An isoleucine on a β-strand of the target, a YqaJ viral recombinase family protein from Halomonadaceae, lies at the center of this site. All three binding loops (CDRs) of the starting nanobody meet it.

Target sequence: MGIILNHNVGYSPDSLVGINGLLEIKTKLPKFLIEVLLKGKIPEEHIPQCQGGLWVSEREWIDFVSFWPGMPLFIQRAYRDEVMIRTIADRVEAFHEEME

Starting nanobody: QVQLVESGGGSVQAGGSLRLSCVASGDTSSIVVMGWFRQAPGKEREGVAALILSVGLTYYADSVKGRFTVSLDNAKNTVYLQMNSLKPEDTALYYCAALDSRGGIVTRPEDYAYWGQGTQVTVSA

Co-folded model of the target and the binder:
Amino acid sequence: MGIILNHNVGYSPDSLVGINGLLEIKTKLPKFLIEVLLKGKIPEEHIPQCQGGLWVSEREWIDFVSFWPGMPLFIQRAYRDEVMIRTIADRVEAFHEEME
Amino acid sequence: QVQLVESGGGSVQAGGSLRLSCVASGDTSSIVVMGWFRQAPGKEREGVAALILSVGLTYYADSVKGRFTVSLDNAKNTVYLQMNSLKPEDTALYYCAALDSRGGIVTRPEDYAYWGQGTQVTVSA
């Protein structure tokens, strides 16, 4: 697993998938999986990470997989949200300007 | 607008093998998981195996681990279920199903958007 450096930010996916995709596998405690079962989607606290990864990698989608032994396996594909990516990029740029 | 067609079902004696096929057609670009489910009379539909298409990750129900194998032929848009060492308890109607990008739990039938009509597997003692 390598690190992708772009836009003065590093990103380390669990895997690259073809030329357009990313994979992120989360092996978190059962409470995380219960939240997924209740809401049927990627937990909101993980969405910025997914979009940040898509921004840095310039890929089109990310498969978010939740895996824990003995628990149901969850997957959802997230595509680029250009509004959120623009917000992330603006925040990173503002931070770097403050450091000068 | 995805159509799934199963084939390969039939009758076999315990210890035998069968290979099920599921051909997907239509607009398959949003499909993320291909799953196999089964339903015996009087029982709930249960997940048997699943394949995450992007990375080849597989899931198997405990009752079939080591006996069943799911695989994909991308060129033919076909998912297979190889069933070995069959037992009478495997007798059921087997369904192919597709889970799209909206996501879900791979063993939860309610999360699958597209379903085949099913193919019967009967295993005699």

Every structure here is a computed model, and every outcome a prediction rather than a measurement. Residues are numbered sequentially along each chain, not by an antibody scheme. Mutations are always in the binder, each made on the running best, which is initially the starting nanobody.

## Design 1: Val106Asp

Val106 in CDR3 rests against target Leu73, and their backbones share a hydrogen bond. Is Val106Asp predicted to improve or worsen binding?

Result: It worsens it greatly, and no reliable pose emerges. Burying a carboxylate against leucine probably costs too much.

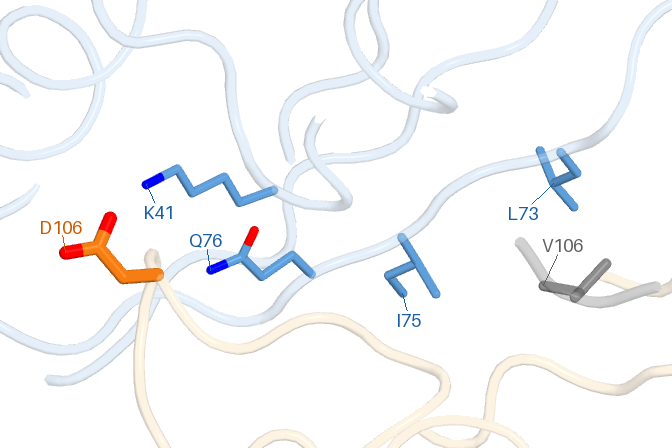
Val106Asp laid onto the earlier pose, with the old side chain gray, the new one orange, and target Lys41, Leu73, Ile75 and Gln76 blue. The close-ups each come from a single predicted structure, whose polar contacts are dashed; a bond that most other predictions lack is treated as absent in the text.

## Design 2: Ser54Leu + Gly103Lys

Ser54 in CDR2 touches target Trp61 and hydrogen-bonds to target Asp63, while Gly103 in CDR3 grazes target Ile75 and Gln76. Does Ser54Leu + Gly103Lys make the modeled association less stable?

Result: Yes, far less stable, with no convincing placement. Leucine cannot make serine's side-chain hydrogen bond, and lysine may crowd CDR3, but their effects cannot be separated.

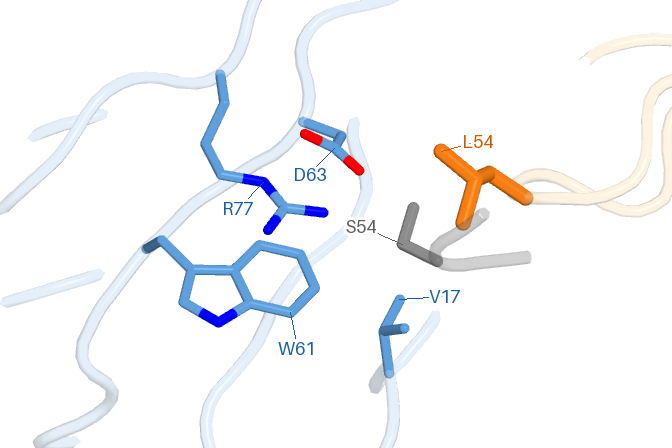
Ser54Leu beside target Val17, Trp61, Asp63 and Arg77.

## Design 3: Val106Phe

Say we engineer Val106Phe into the binder, replacing the valine that lies on target Leu73. Gain, loss, or no real change in predicted binding?

Result: A large loss, leaving the pose uncertain. Since aspartate also fails here, the position seems to need a compact side chain as well as a nonpolar one.

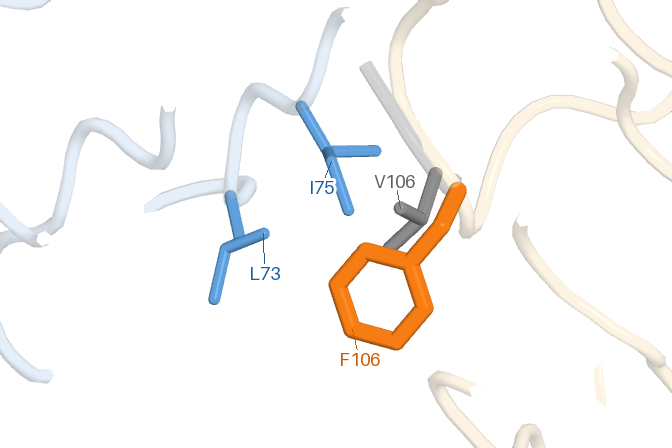
Val106Phe with target Leu73 and Ile75.

## Design 4: Gly103His

Binder Gly103 only brushes target Ile75 and Gln76. Should we expect Gly103His to improve or worsen binding?

Result: The prediction is much worse, with no dependable pose. Glycine may allow a close approach or a backbone bend that histidine cannot.

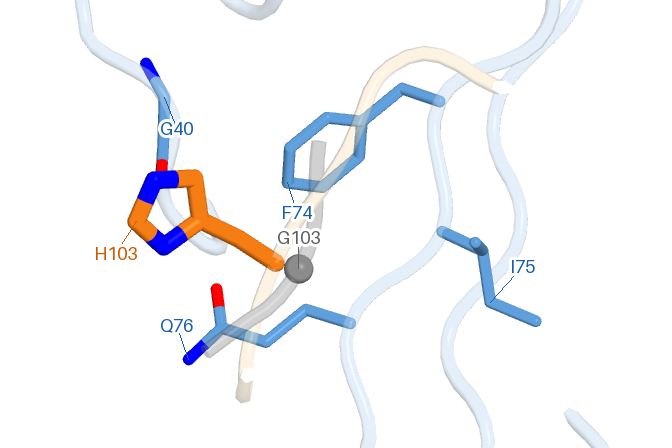
Gly103His near target Gly40, Phe74, Ile75 and Gln76.

## Design 5: Ile105Asn

Ile105 in CDR3 sits against target Leu37 and Pro72. Does Ile105Asn make the computed association less stable?

Result: No, it becomes more stable, and this is the new running best. Asn105 keeps the contact with target Leu37 as the pose shifts. Binder Tyr59 and Thr107 now reach target Pro72, and binder Arg102 gains a backbone hydrogen bond to target Gln76. The benefit probably comes from this resettling.

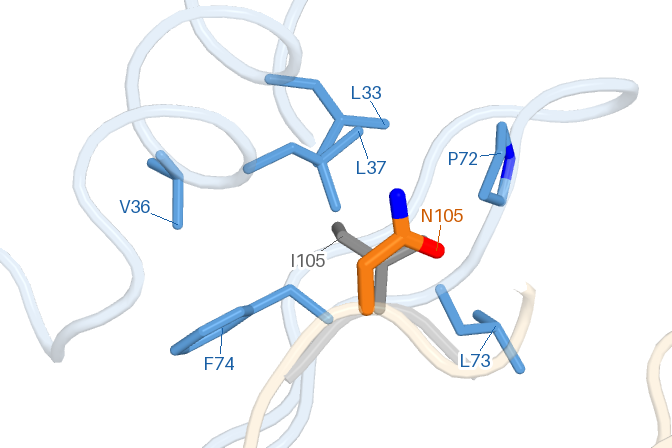
Ile105Asn among target residues including Leu37, Pro72 and Phe74.

## Design 6: Ile31Leu

Ile31 in CDR1 has no lasting contact with the target. Say we introduce Ile31Leu: gain, loss, or no real change in predicted binding?

Result: No real change, so the mutation is not kept. Leu31 just skims target Arg77, apparently too lightly to matter.

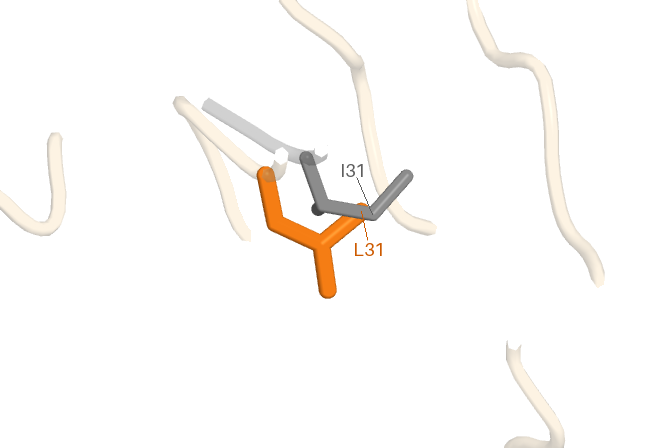
Ile31Leu, with no target residue near enough to draw.

## Design 7: Val32Trp + Val55Trp

Val32 in CDR1 contacts target Ile75 and Arg77, and Val55 in CDR2 contacts target Leu23. Does Val32Trp + Val55Trp improve or worsen modeled binding?

Result: It worsens it sharply, and the binder finds no clear position. Either bulky ring, or both, may overfill a space that suits valine.

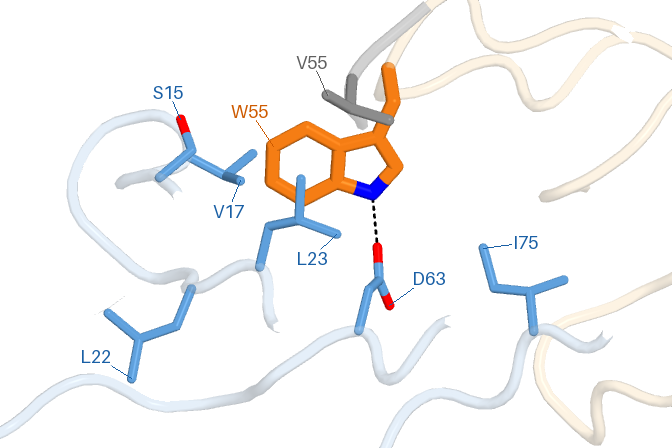
Val55Trp near target residues including Val17, Leu23 and Asp63.

## Design 8: Val32Ala

Val32Ala trims the binder side chain lying on target Ile75 and Arg77. Does it make the predicted association less stable?

Result: Yes, much less stable, without a trustworthy pose. Valine's two methyl groups likely supply nonpolar packing that alanine is too short to replace.

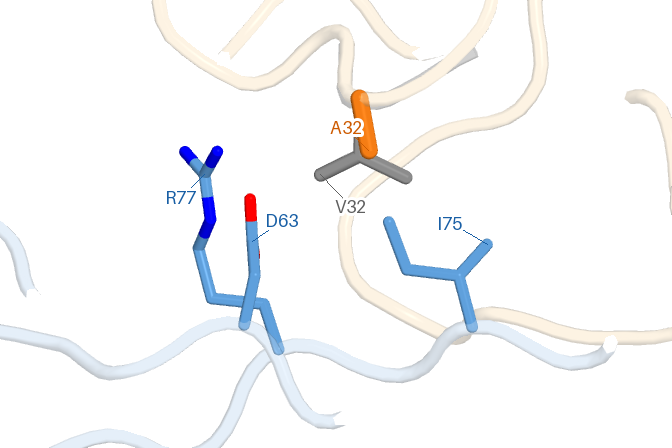
Val32Ala with target Asp63, Ile75 and Arg77.

## Design 9: Ser29Glu + Gly103Met

Ser29 in CDR1 lightly touches target Arg77, as binder Gly103 does target Ile75 and Gln76. Say we make Ser29Glu + Gly103Met: gain, loss, or no real change in computed binding?

Result: A large loss, with no settled pose. Glutamate could in principle pair with arginine, but no benefit shows. The earlier histidine result makes losing Gly103 the likelier cause, though this design cannot isolate it.

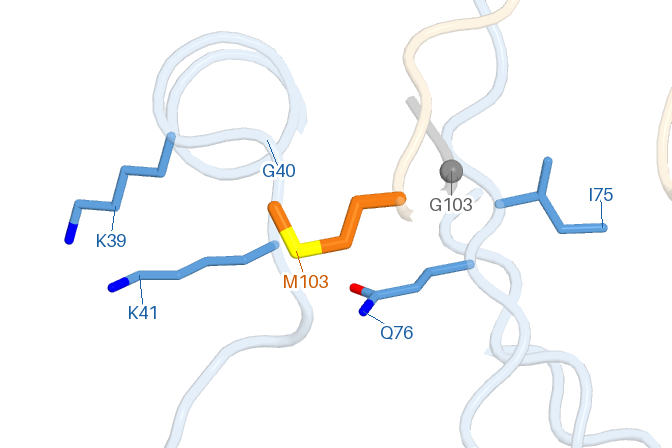
Gly103Met beside target Lys39, Gly40, Lys41, Ile75 and Gln76.

## Design 10: Gly104Lys

Gly104 in CDR3 hydrogen-bonds to target Ile75, backbone to backbone. Is Gly104Lys expected to improve or worsen binding?

Result: It worsens it greatly. Lys104 keeps that bond and adds contacts with target Gly40, Phe74 and Gln76. However, binder Ser101 and Arg102 lose their backbone hydrogen bonds to target Arg77 and Gln76. Making room for lysine seems to pry the loop from the strand.

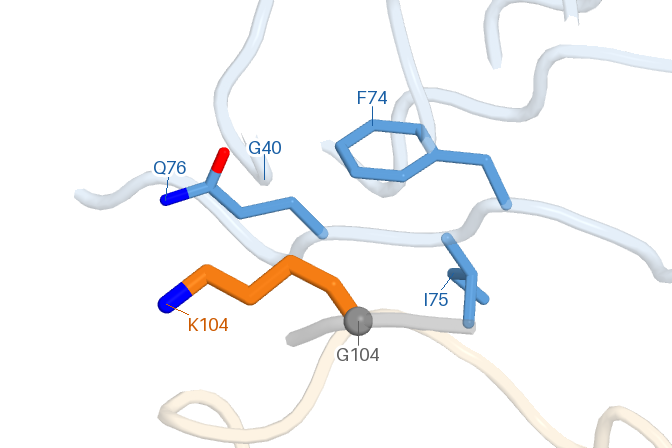
Gly104Lys with target Gly40, Phe74, Ile75 and Gln76.

## Design 11: Val32Leu

Binder Val32 leans on target Ile75 and Arg77. Does Val32Leu make the modeled association less stable?

Result: No, stability is about the same, and valine stays. Leu32 keeps both contacts and adds target Gln76, but binder Ser54 loses its hold on target Trp61 and Asp63. The changes may offset each other.

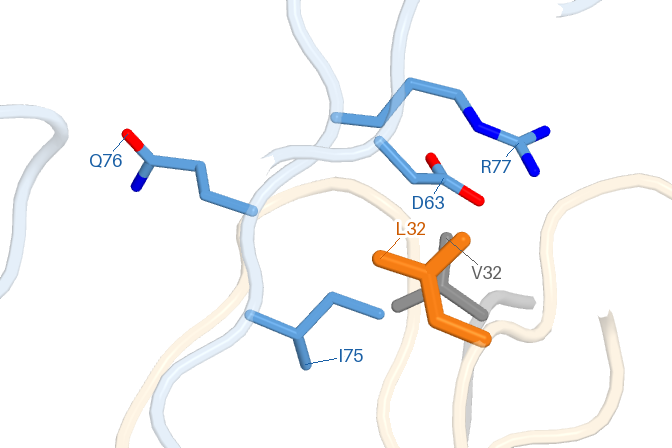
Val32Leu near target Asp63, Ile75, Gln76 and Arg77.

## Design 12: Tyr59Trp

Tyr59 in CDR2 lies against target Pro72. Say we engineer in Tyr59Trp: gain, loss, or no real change in predicted binding?

Result: No real change, so tyrosine remains. Trp59 meets target Leu73 instead, while binder Ser54 parts from target Trp61. Either aromatic ring appears to suit this nonpolar loop.

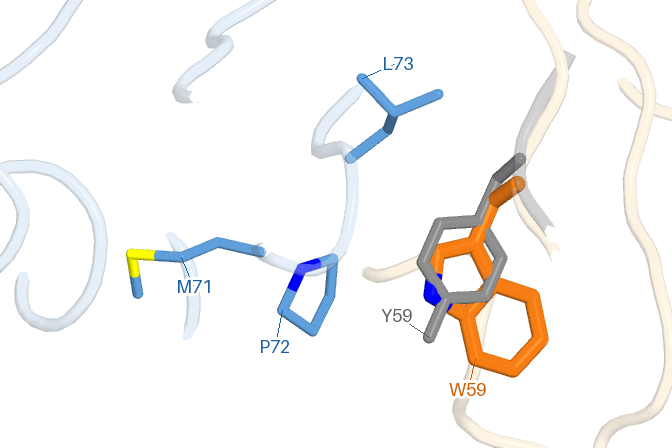
Tyr59Trp beside target Met71, Pro72 and Leu73.

## Design 13: Ile52Asp

Ile52 in CDR2 covers target Val65, Leu73 and Ile75. Does Ile52Asp improve or worsen computed binding?

Result: It worsens it severely. Of those three target residues, Asp52 retains only Ile75, and binder Ser54 loses target Trp61. The new carboxylate also lies near target Asp63, so charge repulsion probably adds to the cost of placing an acid on a hydrophobic patch.

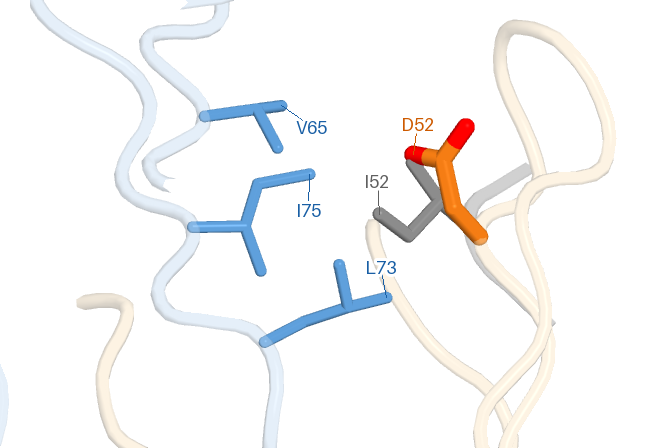
Ile52Asp with target Val65, Leu73 and Ile75.

## Design 14: Leu99Met + Ser101His

In CDR3, Leu99 grazes target Ile75, while Ser101 pairs backbones with target Arg77 and touches both it and target Tyr79. Does Leu99Met + Ser101His make the predicted association less stable?

Result: No, it becomes more stable, and both mutations join the running best. Each new residue keeps its predecessor's contacts, and binder Ser54 loses target Trp61, so the contacts do not explain the gain. Histidine's ring might fit better against target Tyr79, but neither mutation can be credited alone.

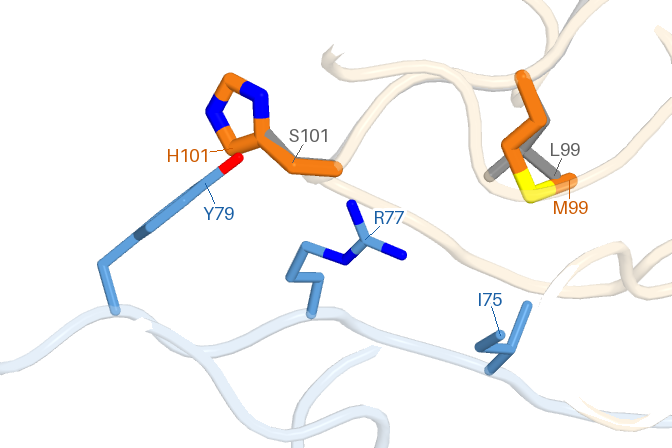
Leu99Met + Ser101His near target Ile75, Arg77 and Tyr79.

## Design 15: Ile52Gly

Say we introduce Ile52Gly, removing the binder side chain that contacts target Val65, Leu73 and Ile75. Gain, loss, or no real change in modeled binding?

Result: A gain, giving a new running best. Gly52 hardly reaches target Ile75, but binder Val33, Val55 and Leu57 gain contacts with target Ile75, Val65 and Phe67, respectively. Removing the side chain plausibly lets these neighbors settle onto the hydrophobic sheet.

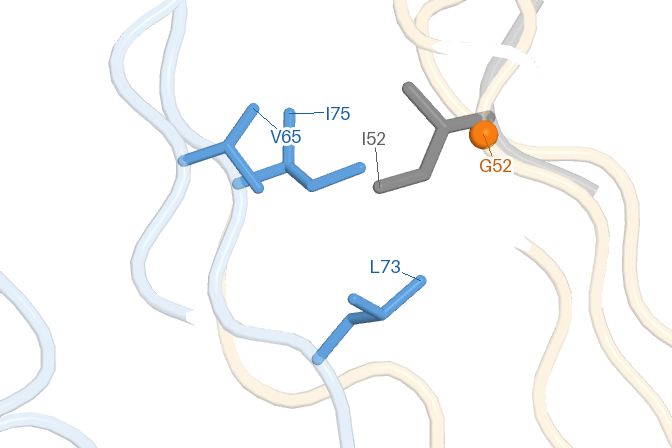
Ile52Gly with target Val65, Leu73 and Ile75.

## Design 16: Val32Gln + Thr58Met

Binder Val32 rests on target Ile75 and Arg77, and Thr58 in CDR2 brushes target Leu73. Is Val32Gln + Thr58Met predicted to improve or worsen binding?

Result: It worsens it. Gln32 keeps target Ile75 and hydrogen-bonds to target Asp63, but leaves target Arg77, while Met58 stays peripheral. Binder Ser29 loses a backbone hydrogen bond to target Arg77, and binder Val33 and Ser54 lose packing on target Ile75 and Val17. The new bond apparently cannot repay these losses, though either mutation could be responsible.

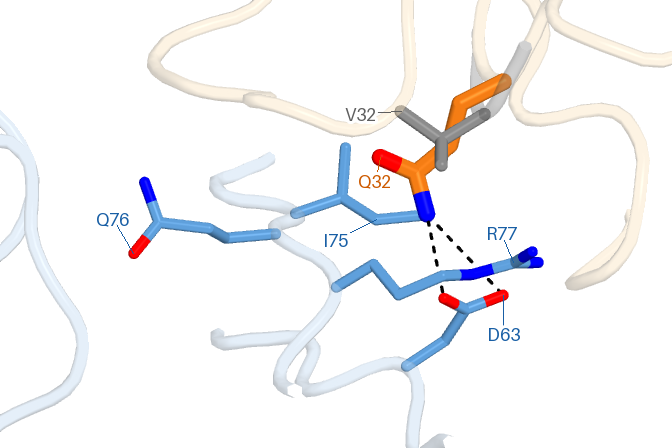
Val32Gln beside target Asp63, Ile75, Gln76 and Arg77.

## Design 17: Gly52Ser

Binder Gly52 makes only glancing contact with target Ile75. Does Gly52Ser make the computed association less stable?

Result: Yes, far less stable. Ser52 touches just as lightly, while binder Val33 and Val55 come away from target Ile75 and Val65. Serine probably blocks the close fit that glycine allows without supplying isoleucine's nonpolar packing.

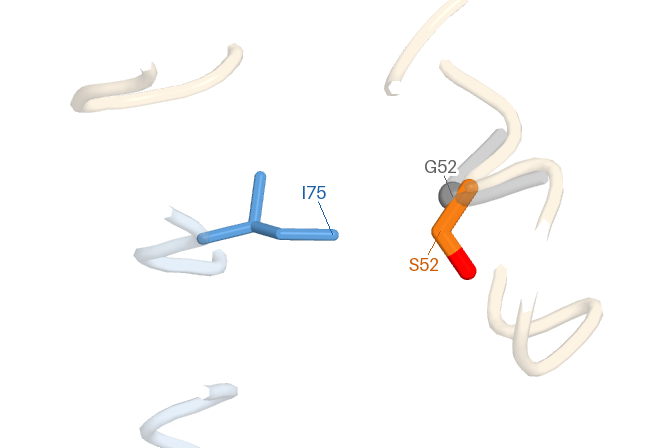
Gly52Ser with target Ile75.

## Which design comes out best?

Design 15, carrying Ile52Gly + Leu99Met + Ser101His + Ile105Asn, is predicted to bind far better than the starting nanobody, and its interface is modeled with confidence.

Final sequence: QVQLVESGGGSVQAGGSLRLSCVASGDTSSIVVMGWFRQAPGKEREGVAALGLSVGLTYYADSVKGRFTVSLDNAKNTVYLQMNSLKPEDTALYYCAAMDHRGGNVTRPEDYAYWGQGTQVTVSA

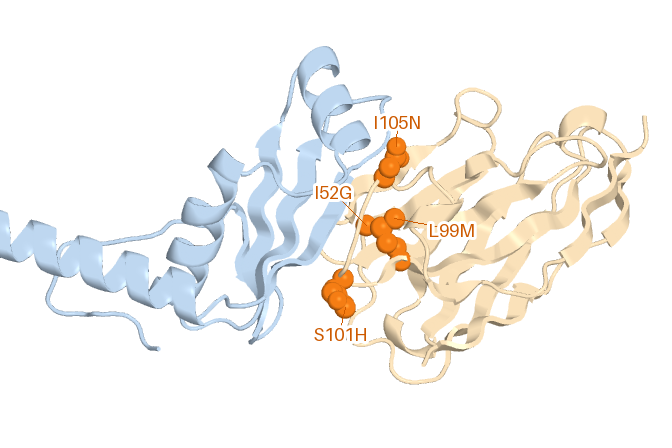
The final complex, with the target pale blue, the binder pale orange, and side chains that differ from the start as orange spheres.

## What does this target want from a binder?

The predictions favor a CDR3 running closely along the target's backbone, with binder His101, Arg102, Gly104 and Val106 hydrogen-bonded to target Arg77, Gln76, Ile75 and Leu73, respectively. That loop does best with glycine at 103 and 104, compact valine at 106, and asparagine rather than isoleucine at 105. Met99 and His101 are supported only as a pair.

They also favor nonpolar cover for target Leu23, Val65, Phe67 and Ile75, supplied by binder Val32, Val33, Val55 and Leu57, with Gly52 apparently making room. Binder position 32 accepts valine or leucine, and 59 tyrosine or tryptophan, while Ser54 offers a hydrogen bond to target Asp63.

The predictions argue against acids at binder positions 52 and 106, an aromatic ring at 106, shrinking Val32, and adding side chains at Gly52, Gly103 or Gly104. A new contact here seems worth little if it displaces the backbone bonds and packing around it.